The target is a GIY-YIG domain-containing protein from Actinomycetes.

Target sequence: MPYMYMLRCADGTLYAGSTWGLDGRLVQHQSGSGAKYTARRLPVRLVYYEEFDSIAAAFAREHTVQGWLRRRKDALIAGGPGMRVREDGVHEPARWAAET

Starting binder sequence: SEELREMVRRFKEMFEELIRRGDYEEMRELGAVFIRIIEKYLEENDDDDGEYKEEIRSMLRRAREALEAGDDEKLRERMQELIRELLQ

A model of the two together, with the target as the first chain:
């Protein structure tokens, strides 16, 4: 139920966050009420997410990812243990995309 | 920094929601994660010691003590004090 997630912003930068409800949180970001960072860089789109058994674990993961260099964040999206979201809106395991 | 304050605001929202739900076990887990994050922040900026950083270190010690004692009411109080200080 809880998630760590990543958005791609209009300026090409990445934002990491955590939430109990991914759909509701995305609506907040897209409407400009999610965070100052994303509100100034709209539109945003979901590109990656990982599910956790607690919000504490998701928050810890968010902080870890936020500290990475861009290339490491890109590697996570390209082949990490979670789900990648394609530009056409299809959700797929990121590892499947890397293997194919 | 503004990045730190934004992270603290996200923590505050999650922490308060866990209290409203009565999820005190997860409240303790989230508090532990937050304490560790702030401690690491202070370590990475240790070459800039000041009266403010020492106040934050003291608050972290008290929050950690409440966590280790299993005192949920004290932990809530210490976290709310820490949040207020970090956001001012």
């Amino acid at each position: 139920m809880p998630y760590m997630y990543m958005l791609r912003c209009a300026d090409g930068t990445l934002y990491a966050g955590s939430t109990w409800g991914l759909d509701g949180r995305l609506v907040q970001h897209q409407s400009g009420s999610g965070a100052k960072y994303t509100a100034r860089r709209l539109p945003v789109r979901l590109v990656y997410y990982e599910e956790f058994d607690s919000i504490a674990a998701a928050f810890a993961r968010e902080h870890t990812v936020q500290g990475w260099l861009r290339r490491r964040k890109d590697a996570l999206i390209a082949g990490g243990p979670g789900m990648r979201v394609r530009e056409d809106g299809v959700h797929e395991p990121a590892r499947w995309a890397a293997e194919t | 920094s503004e990045e730190l304050r934004e992270m603290v605001r996200r923590f505050k929202e999650m922490f308060e929601e866990l209290i409203r739900r009565g999820d005190y076990e997860e409240m303790r887990e989230l508090g532990a994660v937050f304490i560790r994050i702030i401690e690491k922040y202070l370590e990475e900026n240790d070459d800039d010691d000041g009266e403010y950083k020492e106040e934050i270190r003291s608050m972290l010690r008290r929050a950690r003590e409440a966590l280790e004692a299993g005192d949920d009411e004290k932990l809530r109080e210490r976290m709310q004090e820490l949040i207020r200080e970090l956001l001012q």

Every structure and binding change described here comes from computational prediction, and none has been measured.

## Mutant 1: E6D/R21H

In the binder's first helix, Glu6 grazes target Ala35 and Lys36, while Arg21 rests against target Trp20. Introduce E6D/R21H and what you get is no real shift in predicted binding, so the starting design remains the running best. Asp6 only brushes Lys36 and His21 leaves Trp20, suggesting that the arginine's contact is dispensable.

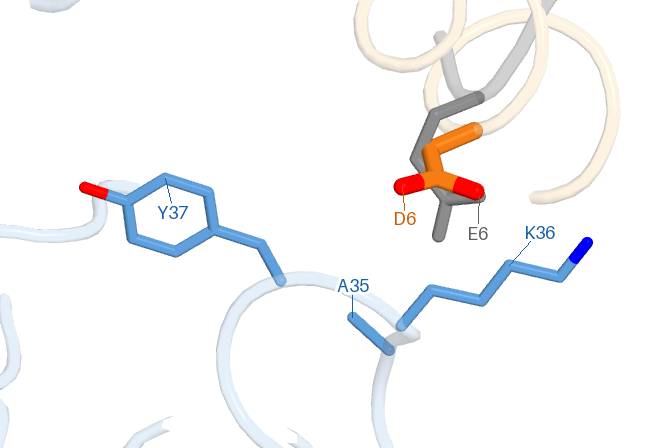
E6D beside target Ala35, Lys36 and Tyr37, with the old side chain gray, the new one orange and target residues blue. Throughout, dashed lines are the polar contacts of just the one model drawn; the text counts only contacts that most of the models share.

## Mutant 2: E2R/E6F/E17F

Binder Glu2 forms a salt bridge with target Lys36, Glu6 lies near that lysine, and Glu17 leans on target Trp20. The computed result is weaker binding, and the changes are dropped. Phe6 meets target Ala35 and Phe17 keeps Trp20, but Arg2 finds no partner. Removing acids from beside a lysine plausibly costs electrostatic attraction.

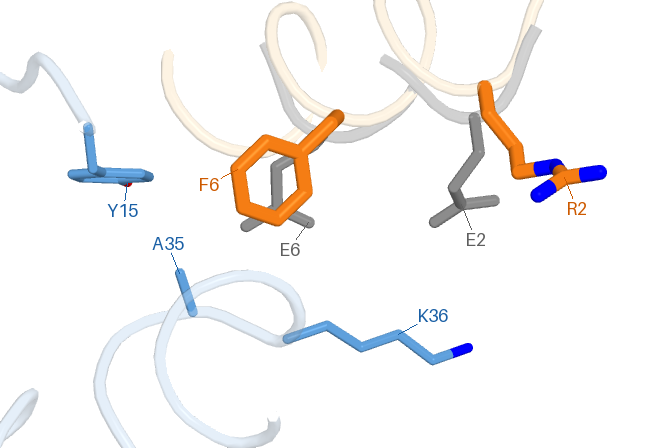
E6F and E2R with target Tyr15, Ala35 and Lys36.

## Mutant 3: E26D/I37D

On the binder's second helix, Glu26 touches target Ser54 and hydrogen-bonds to the Ile55 backbone, while Ile37 contacts target Phe59 and His63. The predicted verdict is a greatly impaired binder. Asp26, a carbon shorter, loses the hydrogen bond, and Asp37 retains only His63. Lost reach and a charge beside a hydrophobic patch could each be responsible.

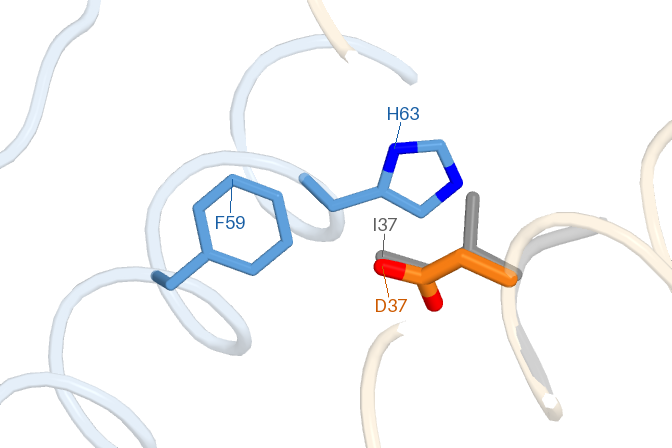
I37D with target Phe59 and His63.

## Mutant 4: E3L/E6D/I37V

Binder Glu3 has no lasting partner, Glu6 skims target Ala35 and Lys36, and Ile37 touches target Phe59 and His63. Introduce these changes and predicted binding improves, making this the running best.

Leu3 settles against target Tyr15 and Tyr37, and Asp6 hydrogen-bonds to the backbone of Lys36 and Tyr37. Binder Glu2 switches its salt bridge to target Arg40, while Val37 keeps His63. E6D made no such bonds in mutant 1, so the leucine may seat the helix where the short aspartate can reach, though no change is tested alone.

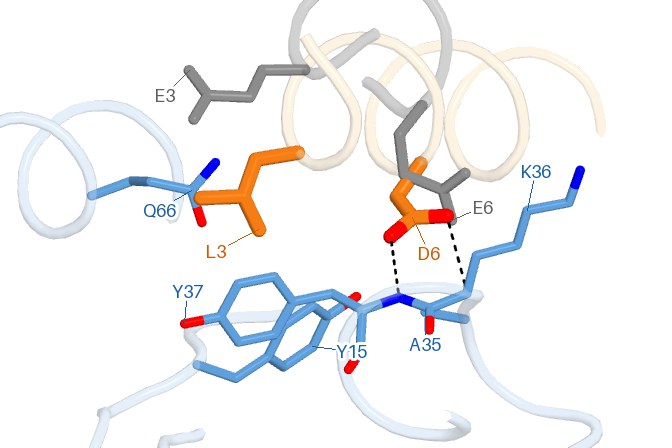
E6D and E3L with target Tyr15, Ala35, Lys36, Tyr37 and Gln66.

## Mutant 5: E2K/L3P/L30Q

Binder Glu2 pairs with target Arg40 and Arg41, Leu3 lies against the target's tyrosines, and Leu30 covers target Ala56 and Phe59. Computed binding is far weaker. The binder cannot be placed reliably, leaving no contacts to interpret. Charge reversal, proline in a helix and a polar group on a hydrophobic surface are all plausible causes.

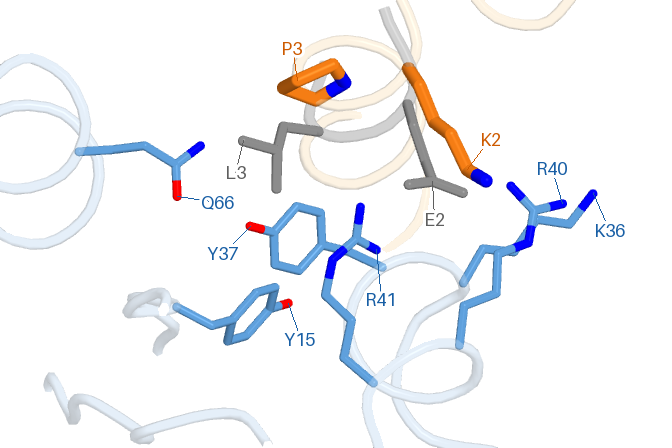
E2K and L3P, overlaid on the earlier design's pose, with target Tyr15, Lys36, Tyr37, Arg40, Arg41 and Gln66.

## Mutant 6: R9E/E17F

Binder Arg9 sits near the like-charged target Lys36, and Glu17 touches target Trp20. The prediction is an equivalent binder, and the running best stands. Glu9 makes no stable contact. Phe17 meets Trp20, but binder Arg21 loses that ring and Leu18 loses target Ile55, so gains and losses may cancel.

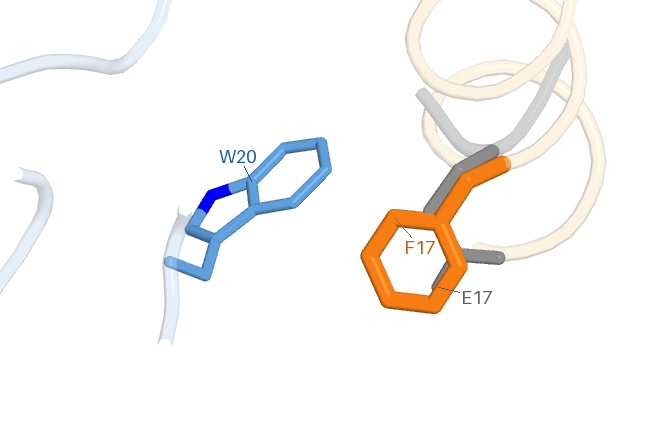
E17F with target Trp20.

## Mutant 7: M7Y/F34L

Binder Met7 and Phe34, on different helices, both touch target Phe59. Introduce M7Y/F34L and modelled binding improves, so both changes join the running best.

Leu34 withdraws from the target, whereas Tyr7 spreads across target Phe59, Glu62 and His63 and hydrogen-bonds to the Phe59 backbone. Binder Glu26 also gains a hydrogen bond to target Ser54. Tyrosine's ring and hydroxyl seem suited to this partly polar surface, although the smaller Leu34 may help by making room.

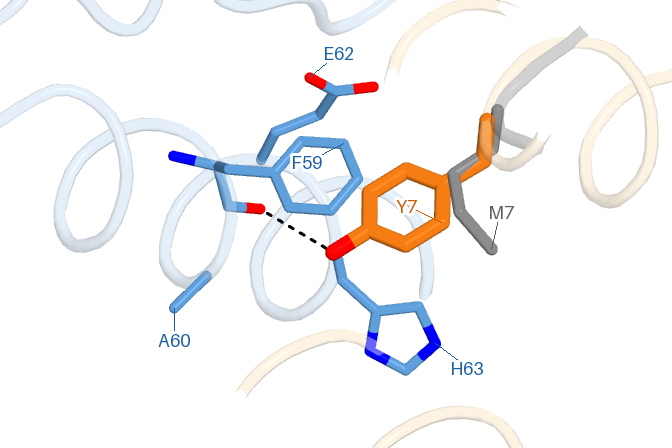
M7Y with target Phe59, Ala60, Glu62 and His63.

## Mutant 8: Y7L/M14H/V37I

Binder Tyr7 holds the target's Phe59 backbone, Met14 lies among target Trp20, Ile55 and Phe59, and Val37 touches target His63. Computed binding weakens. His14 adds hydrogen bonds to target Ser18 and Ile37 keeps His63, but Leu7 loses the backbone bond and target Glu62, and binder Leu3 leaves the tyrosines. The new bonds may not repay placing a polar ring among hydrophobic groups.

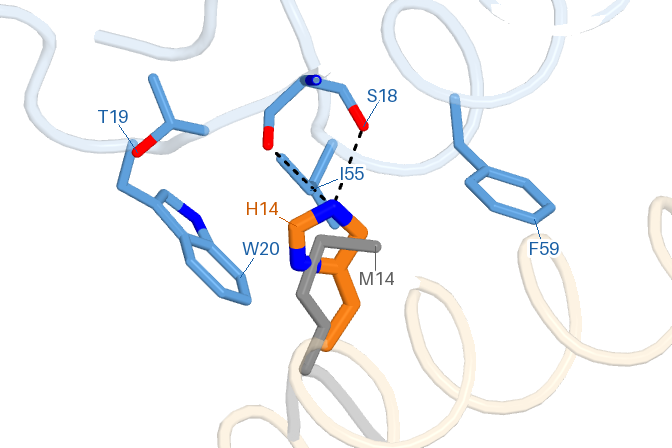
M14H with target Ser18, Thr19, Trp20, Ile55 and Phe59.

## Mutant 9: E2Y/R10I/E17L

Binder Glu2 pairs with target Arg40 and Arg41, Arg10 hydrogen-bonds to target Thr19 and the Ser18 backbone, and Glu17 touches target Trp20. The verdict is a poorer predicted binder. Leu17 keeps Trp20, Tyr2 trades the salt bridges for a hydrogen bond to Arg40, and Ile10 makes only glancing contact. Arg10's bonds may be worth its closeness to the positive target Arg25.

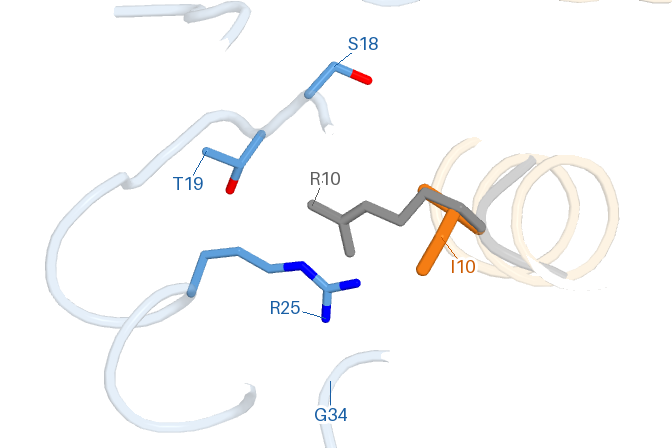
R10I with target Ser18, Thr19, Arg25 and Gly34.

## Mutant 10: E17D/L18M/L30I

Binder Glu17 and Leu18 touch target Trp20, Leu18 also reaches target Ile55, and Leu30 covers target Ala56 and Phe59. Make these conservative changes and predicted binding declines. Ile30 keeps its partners, but Asp17 and Met18 both lose Trp20, and Met18 scarcely reaches Ile55. Uncovering the tryptophan is a likely cost.

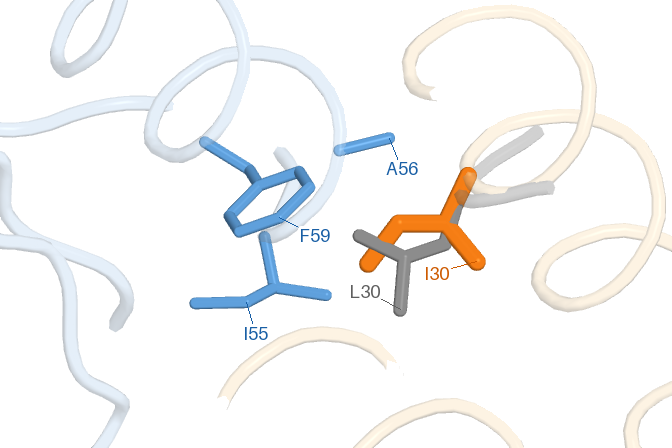
L30I with target Ile55, Ala56 and Phe59.

## Mutant 11: Y7R/A32G/Y41R

Binder Tyr7 spans target Phe59, Glu62 and His63, while binder Ala32 and Tyr41 have no regular target partners. Computed binding is weaker. Arg7 forms a salt bridge with Glu62 and hydrogen-bonds to target Gln66 and the Ala16 backbone, yet abandons Phe59 and His63. Polar bonds may not replace the ring's fit. Gly32 and binder Arg41 stay off the interface, though glycine could destabilize their helix.

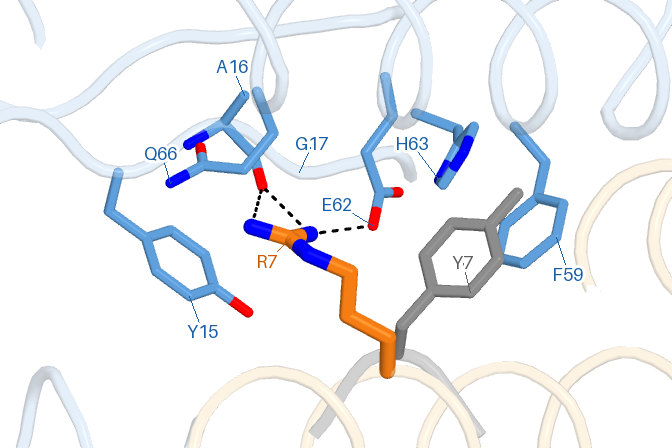
Y7R with target Tyr15, Ala16, Gly17, Phe59, Glu62, His63 and Gln66.

## Mutant 12: E2F/E17Q/V33A

Binder Glu2 pairs with the target's Arg40 and Arg41, Glu17 touches target Trp20, and Val33 contacts target Ala56, Phe59 and Ala60. The prediction is a severely impaired binder. Gln17 keeps Trp20, but Phe2 has no partner, Ala33 just grazes Ala60, and binder Leu3 leaves the tyrosines. Both helices appear to lose their hold.

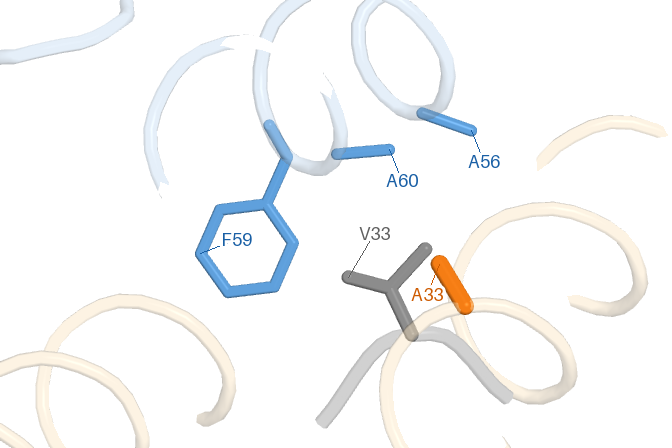
V33A with target Ala56, Phe59 and Ala60.

## Mutant 13: D6N/L18Q

Binder Asp6 bonds to the backbone of target Lys36 and Tyr37, and Leu18 touches target Trp20 and Ile55. Introduce D6N/L18Q and predicted binding falls sharply. Asn6 disengages, binder Leu3 loses the tyrosines, and Gln18 keeps only Trp20. Asparagine is nearly aspartate's shape, which hints that the charge matters, since a carboxylate is a strong acceptor for backbone NH groups.

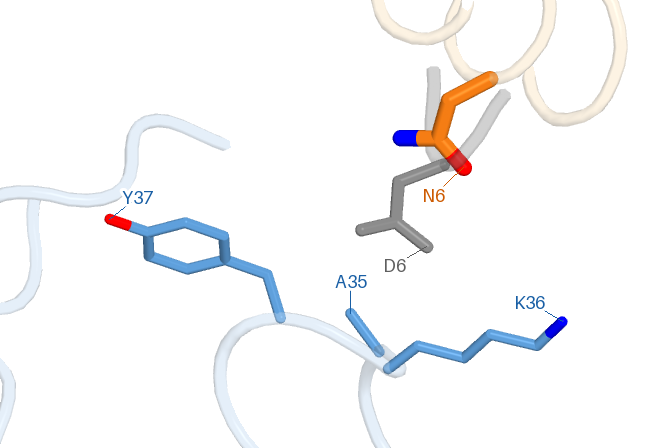
D6N with target Ala35, Lys36 and Tyr37.

## Mutant 14: E2S/Y7H

Binder Glu2 forms salt bridges with target Arg40 and Arg41, and Tyr7 lies against target Phe59, Glu62 and His63. Computed binding is much weaker. Ser2 touches nothing consistently, while His7 hydrogen-bonds to Glu62 and target Gln66 but loses Phe59. As with Arg7, polar contacts seem a poor substitute, though the missing salt bridges could matter as much.

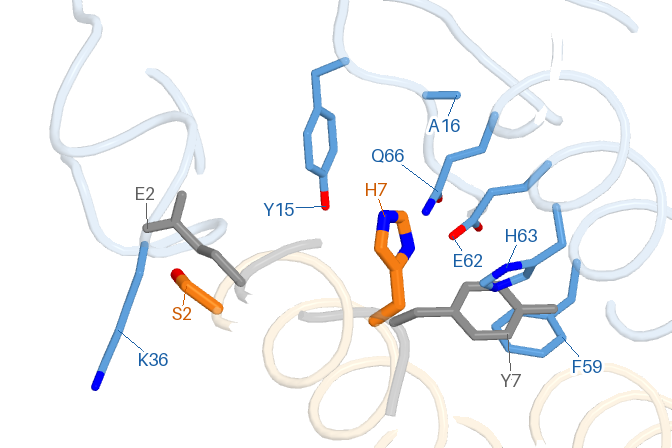
Y7H and E2S with target Tyr15, Ala16, Lys36, Phe59, Glu62, His63 and Gln66.

## Mutant 15: D6S/L30F

Binder Asp6 grips the target backbone at Lys36 and Tyr37, and Leu30 covers target Ala56 and Phe59. The predicted verdict is a far poorer binder. Phe30 adds target Ile55, but Ser6 lets go and binder Leu3 again loses the tyrosines. The resemblance to mutant 13 points toward the missing aspartate, without excluding strain from the bulky phenylalanine.

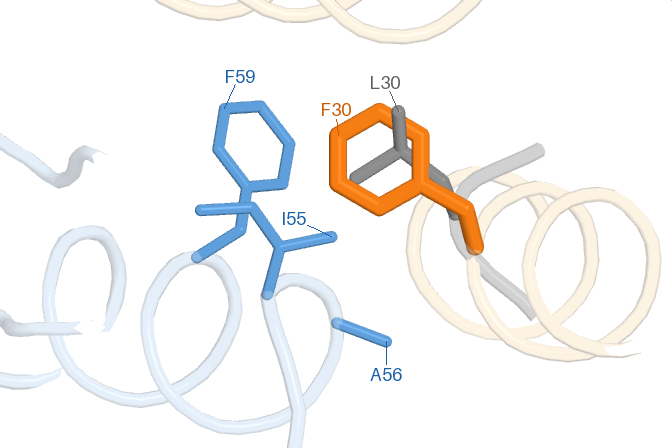
L30F with target Ile55, Ala56 and Phe59.

## Mutant 16: L3E/M14L

Binder Leu3 touches target Tyr15, Tyr37 and Gln66, and Met14 meets target Trp20, Ile55 and Phe59. Introduce L3E/M14L and expected binding drops steeply. Leu14 keeps the same partners, but Glu3 merely brushes Gln66, and binder Asp6 loses its bond to the target's Lys36 backbone. Positions 3 and 6 appear to support each other.

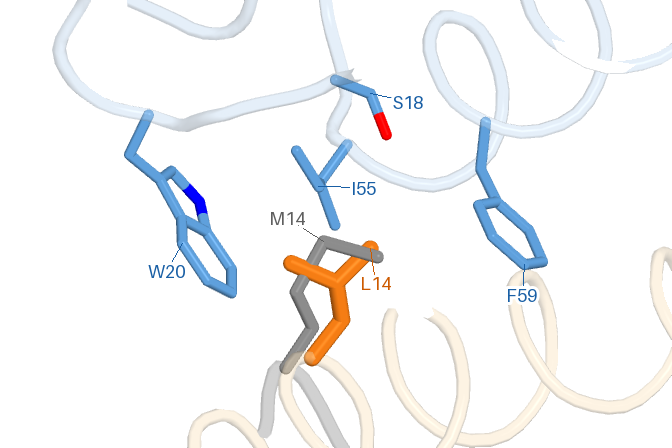
M14L with target Ser18, Trp20, Ile55 and Phe59.

## Mutant 17: L3M/Y7F/R21Y

Binder Leu3 rests against the target's tyrosines, Tyr7 bonds to the target's Phe59 backbone, and Arg21 skims target Trp20. Computed binding is far weaker. Met3 retains only target Gln66, binder Asp6 slips from target Lys36, and Tyr21 has no partner. Phe7, lacking the hydroxyl, loses the backbone bond and target Glu62. Hydrophobicity alone seems insufficient, with leucine's shape and tyrosine's hydroxyl both possibly contributing.

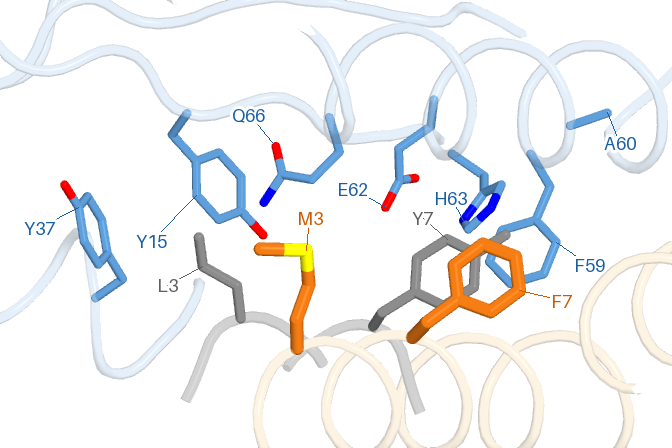
Y7F and L3M with target Tyr15, Tyr37, Phe59, Ala60, Glu62, His63 and Gln66.

## Mutant 18: L3R/L18A

Binder Leu3 contacts target Tyr15, Tyr37 and Gln66, while Leu18 contacts target Trp20 and Ile55. The prediction is a greatly impaired binder. Arg3 keeps only Gln66, binder Asp6 again releases target Lys36, and Ala18 loses both partners. The first helix probably loosens at both ends.

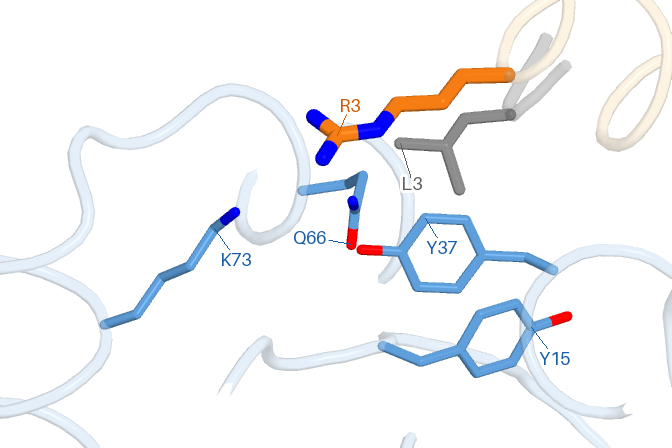
L3R with target Tyr15, Tyr37, Gln66 and Lys73.

## What the target wants

The best design overall is mutant 7, carrying E3L/E6D/M7Y/F34L/I37V. It has a confidently modelled interface and is predicted to bind far better than the starting design.

Final binder sequence: SELLRDYVRRFKEMFEELIRRGDYEEMRELGAVLIRVIEKYLEENDDDDGEYKEEIRSMLRRAREALEAGDDEKLRERMQELIRELLQ

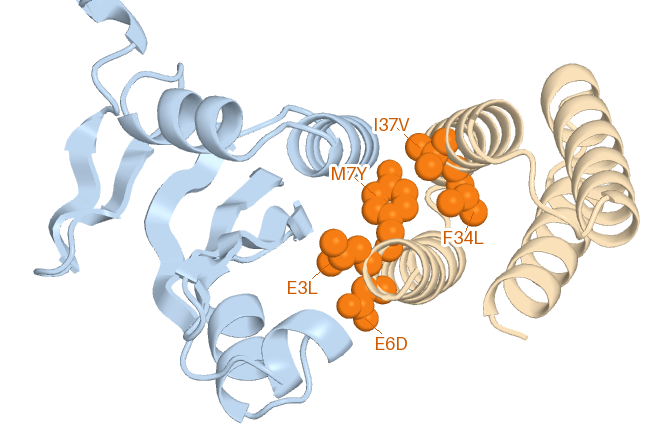
The final complex, with the target pale blue, the binder pale orange and side chains that differ from the start as orange spheres.

Because changes were made in groups, preferences at single positions remain inferences. Near the binder's N-terminus, the predictions favor Glu2 facing target Arg40 and Arg41, leucine at position 3 against target Tyr15 and Tyr37, and aspartate at position 6 to hold the target's Lys36 and Tyr37 backbone. Further along, they favor tyrosine at position 7 against target Phe59, Glu62 and His63, and Arg10 bonding to target Ser18 and Thr19.

The target's hydrophobic surface of Trp20, Ile55, Ala56 and Phe59 is best matched by nonpolar binder residues: Phe11 (never varied), Met14, Leu18, Leu30 and Val33. Beside them, binder Glu26 reaches the target backbone at Ile55 and Ala56, and Val37 meets target His63. Binder positions 9, 17 and 21 look more forgiving.

The predictions argue against removing the acids at binder positions 2 and 6, replacing Leu3 or Tyr7 even with similar residues, and putting small or polar side chains against the hydrophobic surface. They also caution against trading a well-seated contact for extra hydrogen bonds elsewhere.